Researcher: The target is a peroxiredoxin from Microlunatus.

Target sequence: MPVAKPPTEPVVAGAVAPDFRAPNQHGQEIRLSALRGRRVALVFYPWAFSSICTSELSELRDLAPRLADRELTVLALSCDAMFTLRAYADTEGLAFDLVSDWWPHGRIAQAYGVFDAELGCARRGTFLIEADGTVVSATVTPIGERRDLSALLLD

Starting minibinder: SSEENKEEKEAMKERMKEMAKRYKRRLKYMKKNGDGSEKAIKEFKKHFKQEMKAIMKLMKKLA

In silico complex, binder last:
């Protein structure tokens, strides 16, 4: 069976968000289509234990109550294995879902057009998805630059 | 069939080789760009080793 080529460009606003099914750090299945009816932010990041990623995810942890007040569900995604994400969450006190895009490696990041094949990681893609599953905002920040996650509080 | 398993196992070996190359590039990137304390790099190396072991277990299921 031929393998479809992954998109080379990030998913854009107006597109239907590609569905996925993958475990969080606790082994619980996260399925994007099961979250219809909720606003969702997908926060892709390169890998656990990076200083920049840890700084970003610590900010996200601190913002979480305010994001919950705006009824925005946050999923953070990296190409790390579930057990790596569990250790990361325990070490850094992260309570929101860390979704494992580990096997097949980077398949969710590829579907969203944010997979860096050379480093084998997700680029810093931020996708805001409305309750109907439509992407309404898509931003990609370079891997070496910290993104401003307080922007998720707008709207 | 054993031929389907052989093809899948060989594809998995190729993915393992590519993941190892990507890991080395990630380490080089982290060190060059200061993206990690000495402790953070140790944790990254530890968990990469565990990830490679997990792939080896998946390959054994295809044998």
């Amino acid at each position: 069976m031929p393998v479809a080529k992954p998109p080379t460009e990030p998913v854009v606003a107006g597109a239907v968000a590609p569905d996925f099914r993958a475990p969080n750090q606790h082994g619980q299945e996260i399925r994007l289509s099961a979250l219809r009816g909720r606003r969702v932010a997908l926060v892709f990041y390169p890998w656990a234990f990076s200083s920049i990623c840890t700084s970003e995810l610590s900010e996200l942890r601190d913002l979480a109550p305010r994001l919950a007040d705006r009824e925005l569900t946050v999923l953070a995604l990296s190409c790390d294995a579930m057990f790596t994400l569990r250790a990361y969450a325990d070490t850094e006190g992260l309570a929101f879902d860390l979704v494992s895009d580990w096997w097949p490696h980077g398949r969710i990041a590829q579907a969203y057009g944010v997979f860096d094949a050379e480093l084998g990681c997700a680029r810093r893609g931020t996708f805001l998805i409305e309750a109907d599953g439509t992407v309404v905002s898509a931003t990609v920040t370079p891997i070496g630059e910290r993104r401003d996650l307080s922007a998720l509080l707008l709207d | 069939s054993s031929e389907e398993n052989k093809e899948e196992k060989e594809a998995m070996k190729e993915r393992m080789k590519e993941m190892a190359k990507r890991y080395k590039r990630r380490l080089k990137y982290m060190k060059k760009n200061g993206d990690g304390s000495e402790k953070a790099i140790k944790e990254f190396k530890k968990h990469f080793k565990q990830e490679m072991k997990a792939i080896m277990k998946l390959m054994k299921k295809l044998a």

Modeller: All the structures and outcomes here are computed predictions, and none has been tested by experiment.

Researcher: Would Q50F make the binder better?

Modeller: Probably not; predicted binding looks unchanged. Gln50, on the binder's second helix, rests against the target's Phe83. Two aromatic rings can pack well together, but the new phenylalanine finds no lasting contact. The binder's Met19 gains contact with the target's Trp102, while its Ala54 and Leu58 lose theirs with Trp102 and Trp103, respectively. The starting sequence remains the working design.

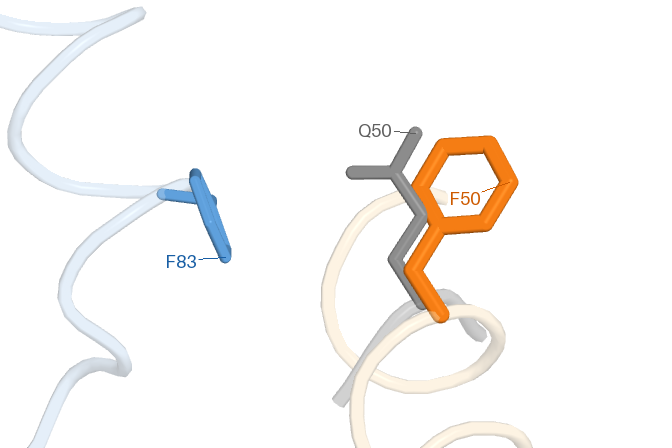
Q50F near the target's Phe83, with the old side chain gray, the new one orange and target residues blue. Each close-up shows one of several predicted models, with close polar atoms joined by dashes; the text follows the consensus of the predictions, so the two can differ.

Researcher: After A40V, does the binder hold the target more or less avidly?

Modeller: Less avidly, the prediction suggests. Ala40, on the second helix, only grazes the target's Phe49. With valine, the complex has no reliable modelled arrangement, so there are no new contacts to interpret. Valine branches close to the backbone and suits helices less well than alanine, which may contribute. Alanine stays.

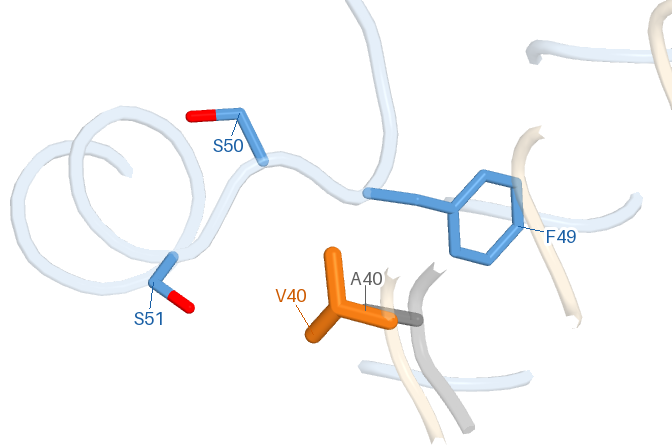
A40V with the target's Phe49, Ser50 and Ser51.

Researcher: What is the expected affinity change for the E18L variant?

Modeller: An increase. Glu18, on the first helix, just brushes the target's Ala117, and leucine makes no consistent contact with the target, so the contacts don't explain the gain. Leucine may favor the helix, or it may help to remove a negative charge near the target loop carrying Glu118. E18L enters the working design.

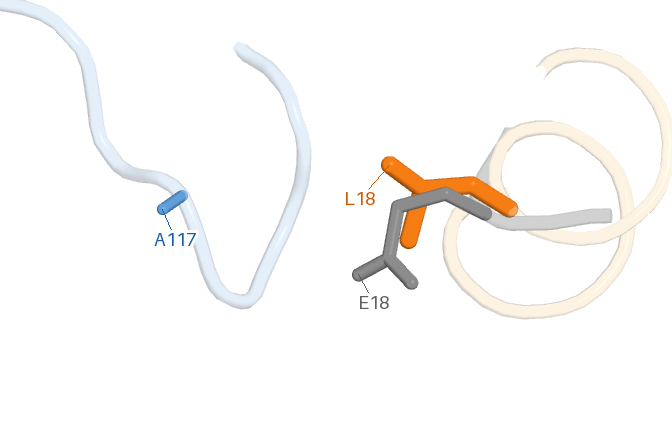
E18L near the target's Ala117.

Researcher: What's the binding outcome of R26K?

Modeller: No meaningful shift is predicted. Arg26, on the first helix, lies against the target's Trp47 and Leu119 and hydrogen-bonds to the Leu119 backbone. Lysine gives up Leu119 but still meets Trp47, and it bonds to the backbone of the target's Gly120 instead. Both side chains have a long stem and a positive tip that donates hydrogen bonds, which may be why either serves. The working design keeps arginine.

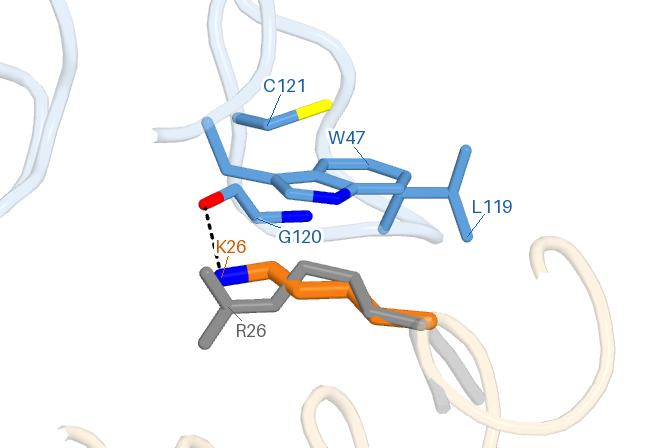
R26K with the target's Trp47, Leu119, Gly120 and Cys121.

Researcher: Would R25S/I55V improve the binder?

Modeller: Probably not; the prediction looks worse. Arg25, on the first helix, packs against the target's Glu118 and hydrogen-bonds to its backbone, whereas the short serine hardly reaches Glu118 or Leu119. On the second helix, valine keeps Ile55's contact with the target's Trp102. Elsewhere, the binder's Arg26 gains a bond to the target's Gly120 backbone, and its Phe44 leaves the target's Trp47. Losing Arg25 is a plausible cause, but this variant cannot separate the changes. Neither is kept.

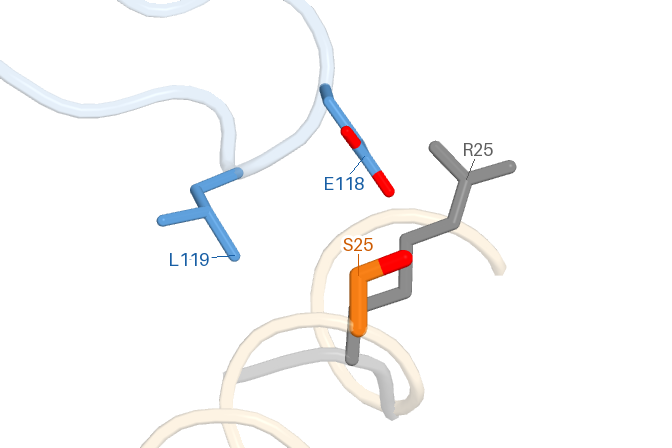
R25S with the target's Glu118 and Leu119.

Researcher: With R15Q, is binding more or less avid?

Modeller: Much more avid, according to the prediction. Arg15, on the first helix, lies against the target's Trp103 and His105. Glutamine keeps the Trp103 contact, and the binder's Met19, one turn along, now meets His105. The binder's Arg26 also gains a hydrogen bond to the target's Gly120 backbone. A shorter, neutral side chain may fit this aromatic patch better and leave room for the methionine. R15Q joins E18L in the working design.

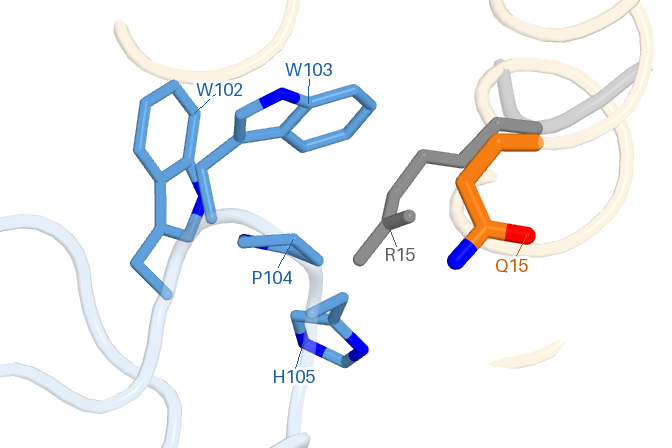
R15Q with the target's Trp102, Trp103, Pro104 and His105.

Researcher: How is affinity expected to move with G36E?

Modeller: Downward. Gly36 sits in the loop between the binder's helices, where its backbone hydrogen-bonds to the target's Ser51. Glutamate also bonds to Ser51 and adds contact with the target's Ser50, while the binder's Glu51 gains a bond to the target's Trp102. However, the binder's Asp35 loses its hydrogen bonds to the target's Ser50 and to the backbone of Ser51 and Ile52. Glycine can adopt backbone angles that other residues find difficult, and that may be what positions Asp35. Glycine stays.

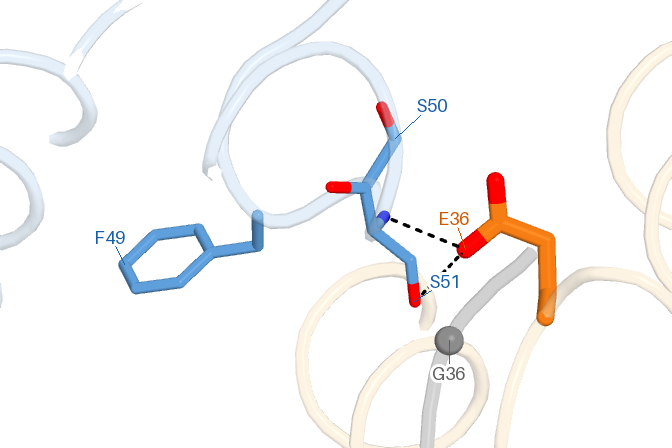
G36E with the target's Phe49, Ser50 and Ser51.

Researcher: What does R26W/H47F do to binding?

Modeller: It brings a large predicted reduction. In the working design, Arg26 rests on the target's Trp47 and Leu119 and bonds to the backbone of Leu119 and Gly120. The binder's His47, on the second helix, meets the target's Phe49 and Thr84. With both replaced, no dependable pose emerges. Tryptophan is bulky and uncharged, and phenylalanine lacks histidine's polar nitrogens, so either or both could be responsible. Neither is carried forward.

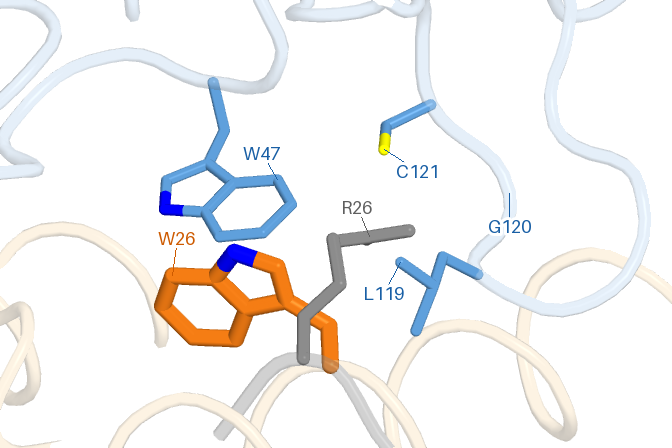
R26W with the target's Trp47, Leu119, Gly120 and Cys121.

Researcher: Would R26M make for a better binder?

Modeller: Probably not; predicted binding looks far worse. Methionine still packs against the target's Trp47 and Leu119 and also reaches Cys121, but arginine's hydrogen bonds to the target backbone disappear. The binder's Asp35 takes up contact with Trp47, its Phe44 loses that contact, and its Arg22 stops packing on the target's Ala117. Since lysine is tolerated here, packing alone seems insufficient, and the positive, hydrogen-bonding tip probably matters. Arg26 stays.

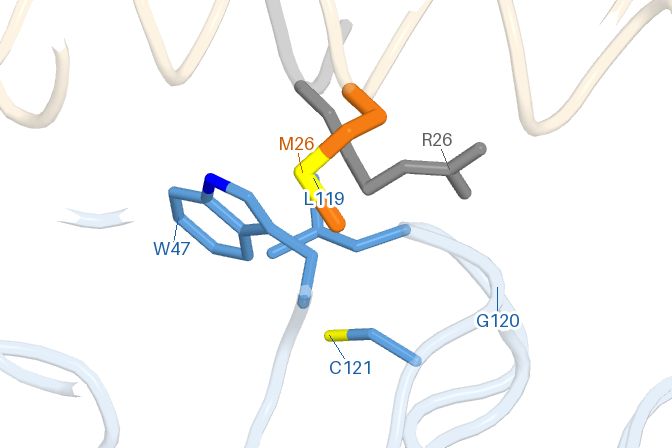
R26M with the target's Trp47, Leu119, Gly120 and Cys121.

Researcher: After A40D/F44S, does the binder bind more or less avidly?

Modeller: More avidly, it seems from the prediction. Both positions are on the second helix. Aspartate settles against the target's Phe49, which Ala40 only skims. Serine gives up Phe44's contact with the target's Trp47 and just grazes Phe49. Further along, the binder's Phe48 and Met52 both come to rest on the target's Trp102. Meanwhile, its Arg26 lets go of the target's Leu119, and its Gln50 leaves the target's Phe83.

Removing a bulky ring may let the helix sit differently and bring hydrophobic side chains onto Trp102, though neither change can take the credit alone. Both enter the working design.

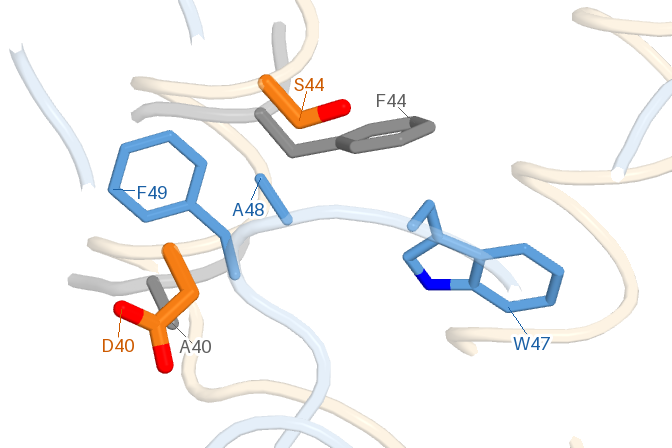
A40D/F44S with the target's Trp47, Ala48 and Phe49.

Researcher: What affinity change is expected for A11D?

Modeller: None to speak of. Position 11 is on the first helix, and neither alanine nor aspartate keeps any contact with the target, so the added charge apparently has little to act on. The working design keeps alanine.

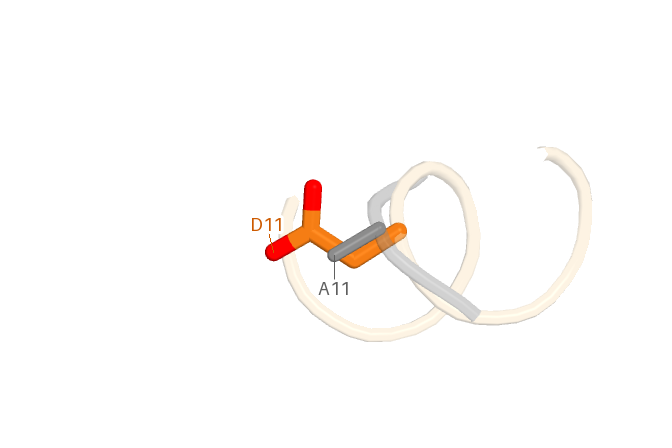
A11D, with no target residue near enough to be drawn.

Researcher: What's the outcome for binding with E43R/Q50V?

Modeller: No appreciable shift is predicted. Glu43, on the second helix, rests against the target's Phe49, and arginine does the same. That suggests the contact relies on the side chain's carbon stem more than its charge. The binder's Gln50 is by now out of steady contact with the target, and so is the valine replacing it. Neither change is adopted.

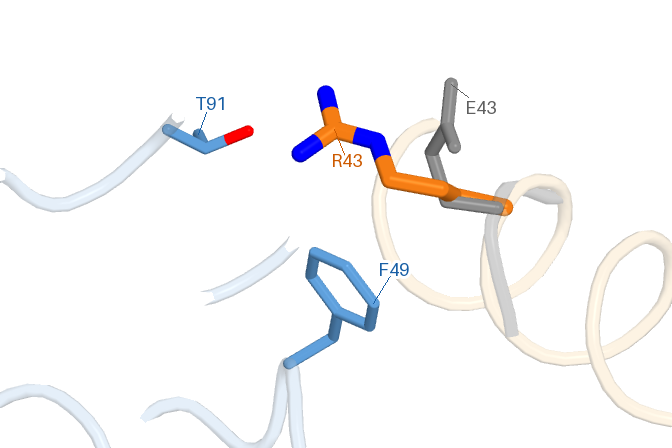
E43R with the target's Phe49 and Thr91.

Researcher: Would H47T make the binder better?

Modeller: Probably not; it is predicted to be worse. The binder's His47 spans the target's Phe49 and Thr84, while threonine reaches only Thr84. The loss of a ring lying against Phe49 is a likely reason, and threonine is also a poor helix former. Histidine stays.

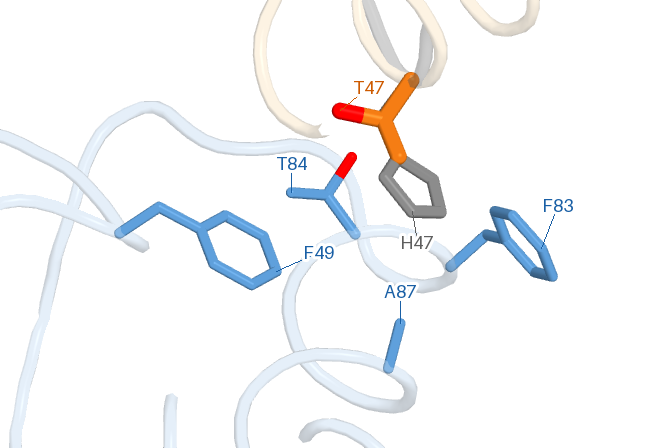
H47T with the target's Phe49, Phe83, Thr84 and Ala87.

Researcher: Does A11D/S44I leave binding more or less avid?

Modeller: Far less avid, as modelled. Asp11 again stays clear of the target. Isoleucine packs against the target's Phe49, which Ser44 hardly touches, and the binder's Glu51 gains hydrogen bonds to the target's Thr84 and the Ala81 backbone. But the binder's Phe48 and Met52 both come off the target's Trp102.

A11D alone makes little difference on this same design, so S44I is the likely cause. The Trp102 packing appears with serine at 44 and is missing with phenylalanine or isoleucine, which suggests that bulk there keeps the helix from seating. Neither change is kept.

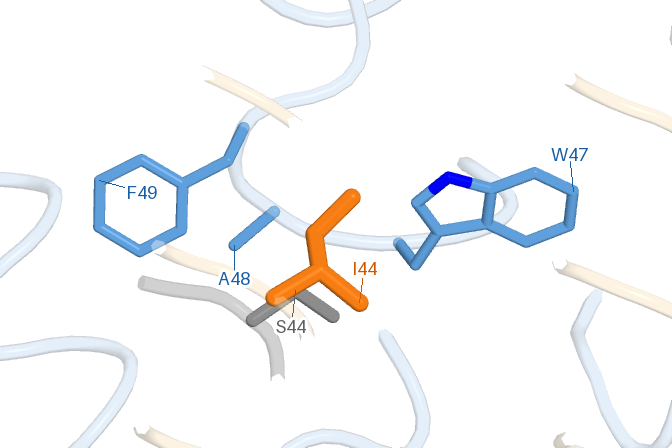
S44I with the target's Trp47, Ala48 and Phe49.

Researcher: What is the expected effect of E51D on affinity?

Modeller: Hardly any. The binder's Glu51, on the second helix, rests against the target's Ala81 and Trp102. The shorter aspartate keeps those contacts and adds a hydrogen bond to the target's Thr84. A new bond need not be a net gain, since polar groups give up water to form it. Glutamate stays.

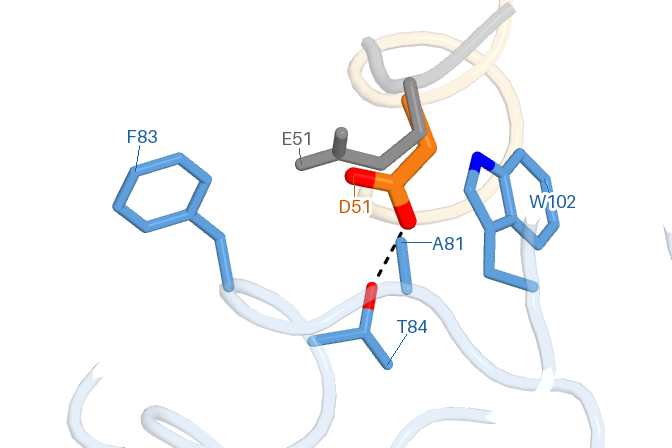
E51D with the target's Ala81, Phe83, Thr84 and Trp102.

Researcher: How does binding fare with Y29S?

Modeller: No real shift is predicted, but the binder takes a different pose. Tyr29, on the first helix, lies against the target's Trp47, Leu119 and Ile143, while serine holds no contact with the target. Because the arrangement differs, this does not show that tyrosine is dispensable in the earlier pose. The working design keeps it.

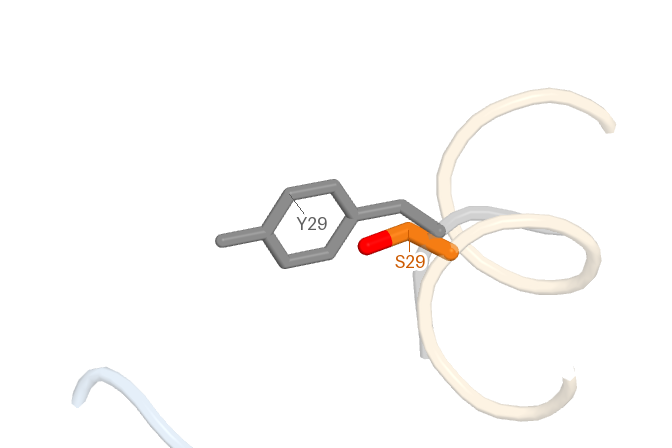
Y29S, with the old binder laid onto the new pose and no target residue near enough to be drawn.

Researcher: Which design is best overall?

Modeller: The one carrying R15Q/E18L/A40D/F44S. It is predicted to bind far better than the starting design, and its interface is modelled with confidence.

Final sequence: SSEENKEEKEAMKEQMKLMAKRYKRRLKYMKKNGDGSEKDIKESKKHFKQEMKAIMKLMKKLA

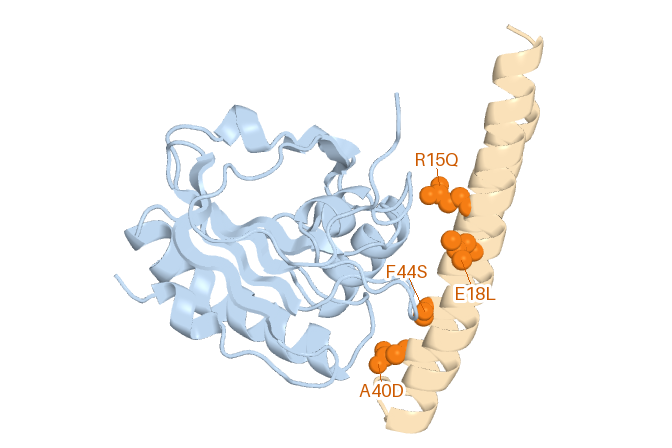
The final complex, with the target pale blue, the binder pale orange and the side chains that differ from the start as orange spheres.

Researcher: What does this target want from a binder?

Modeller: The predictions favor covering its aromatic residues and adding well-placed polar contacts. The target's Trp102, Trp103 and His105 form a patch met by the binder's hydrophobic Met12, Met19, Phe48, Met52 and Ile55, with glutamine preferred over arginine at 15. The target's Trp47 is covered by the binder's Arg26, Tyr29 and Met30, and its Phe49 by the binder's Asp40, Glu43 and His47.

Binder position 26 favors a long, positive side chain, and in the final model Arg26 forms a salt bridge with the target's Asp80. The binder's Arg22 and Arg25 bond to the target backbone at Ala117 and Glu118, and Arg25 also pairs with Glu118's charge. In the binder's loop, the predictions favor glycine at 36, beside an Asp35 that bonds to the target from Ser50 to Ile52.

They also favor leucine at binder position 18 and a small serine at 44 together with Asp40, while 11, 43, 50 and 51 tolerate the changes tried. They argue against an uncharged hydrophobic residue at 26, valine at 40, bulk at 44, threonine at 47, glutamate at 36, and shortening 25 and 55 together.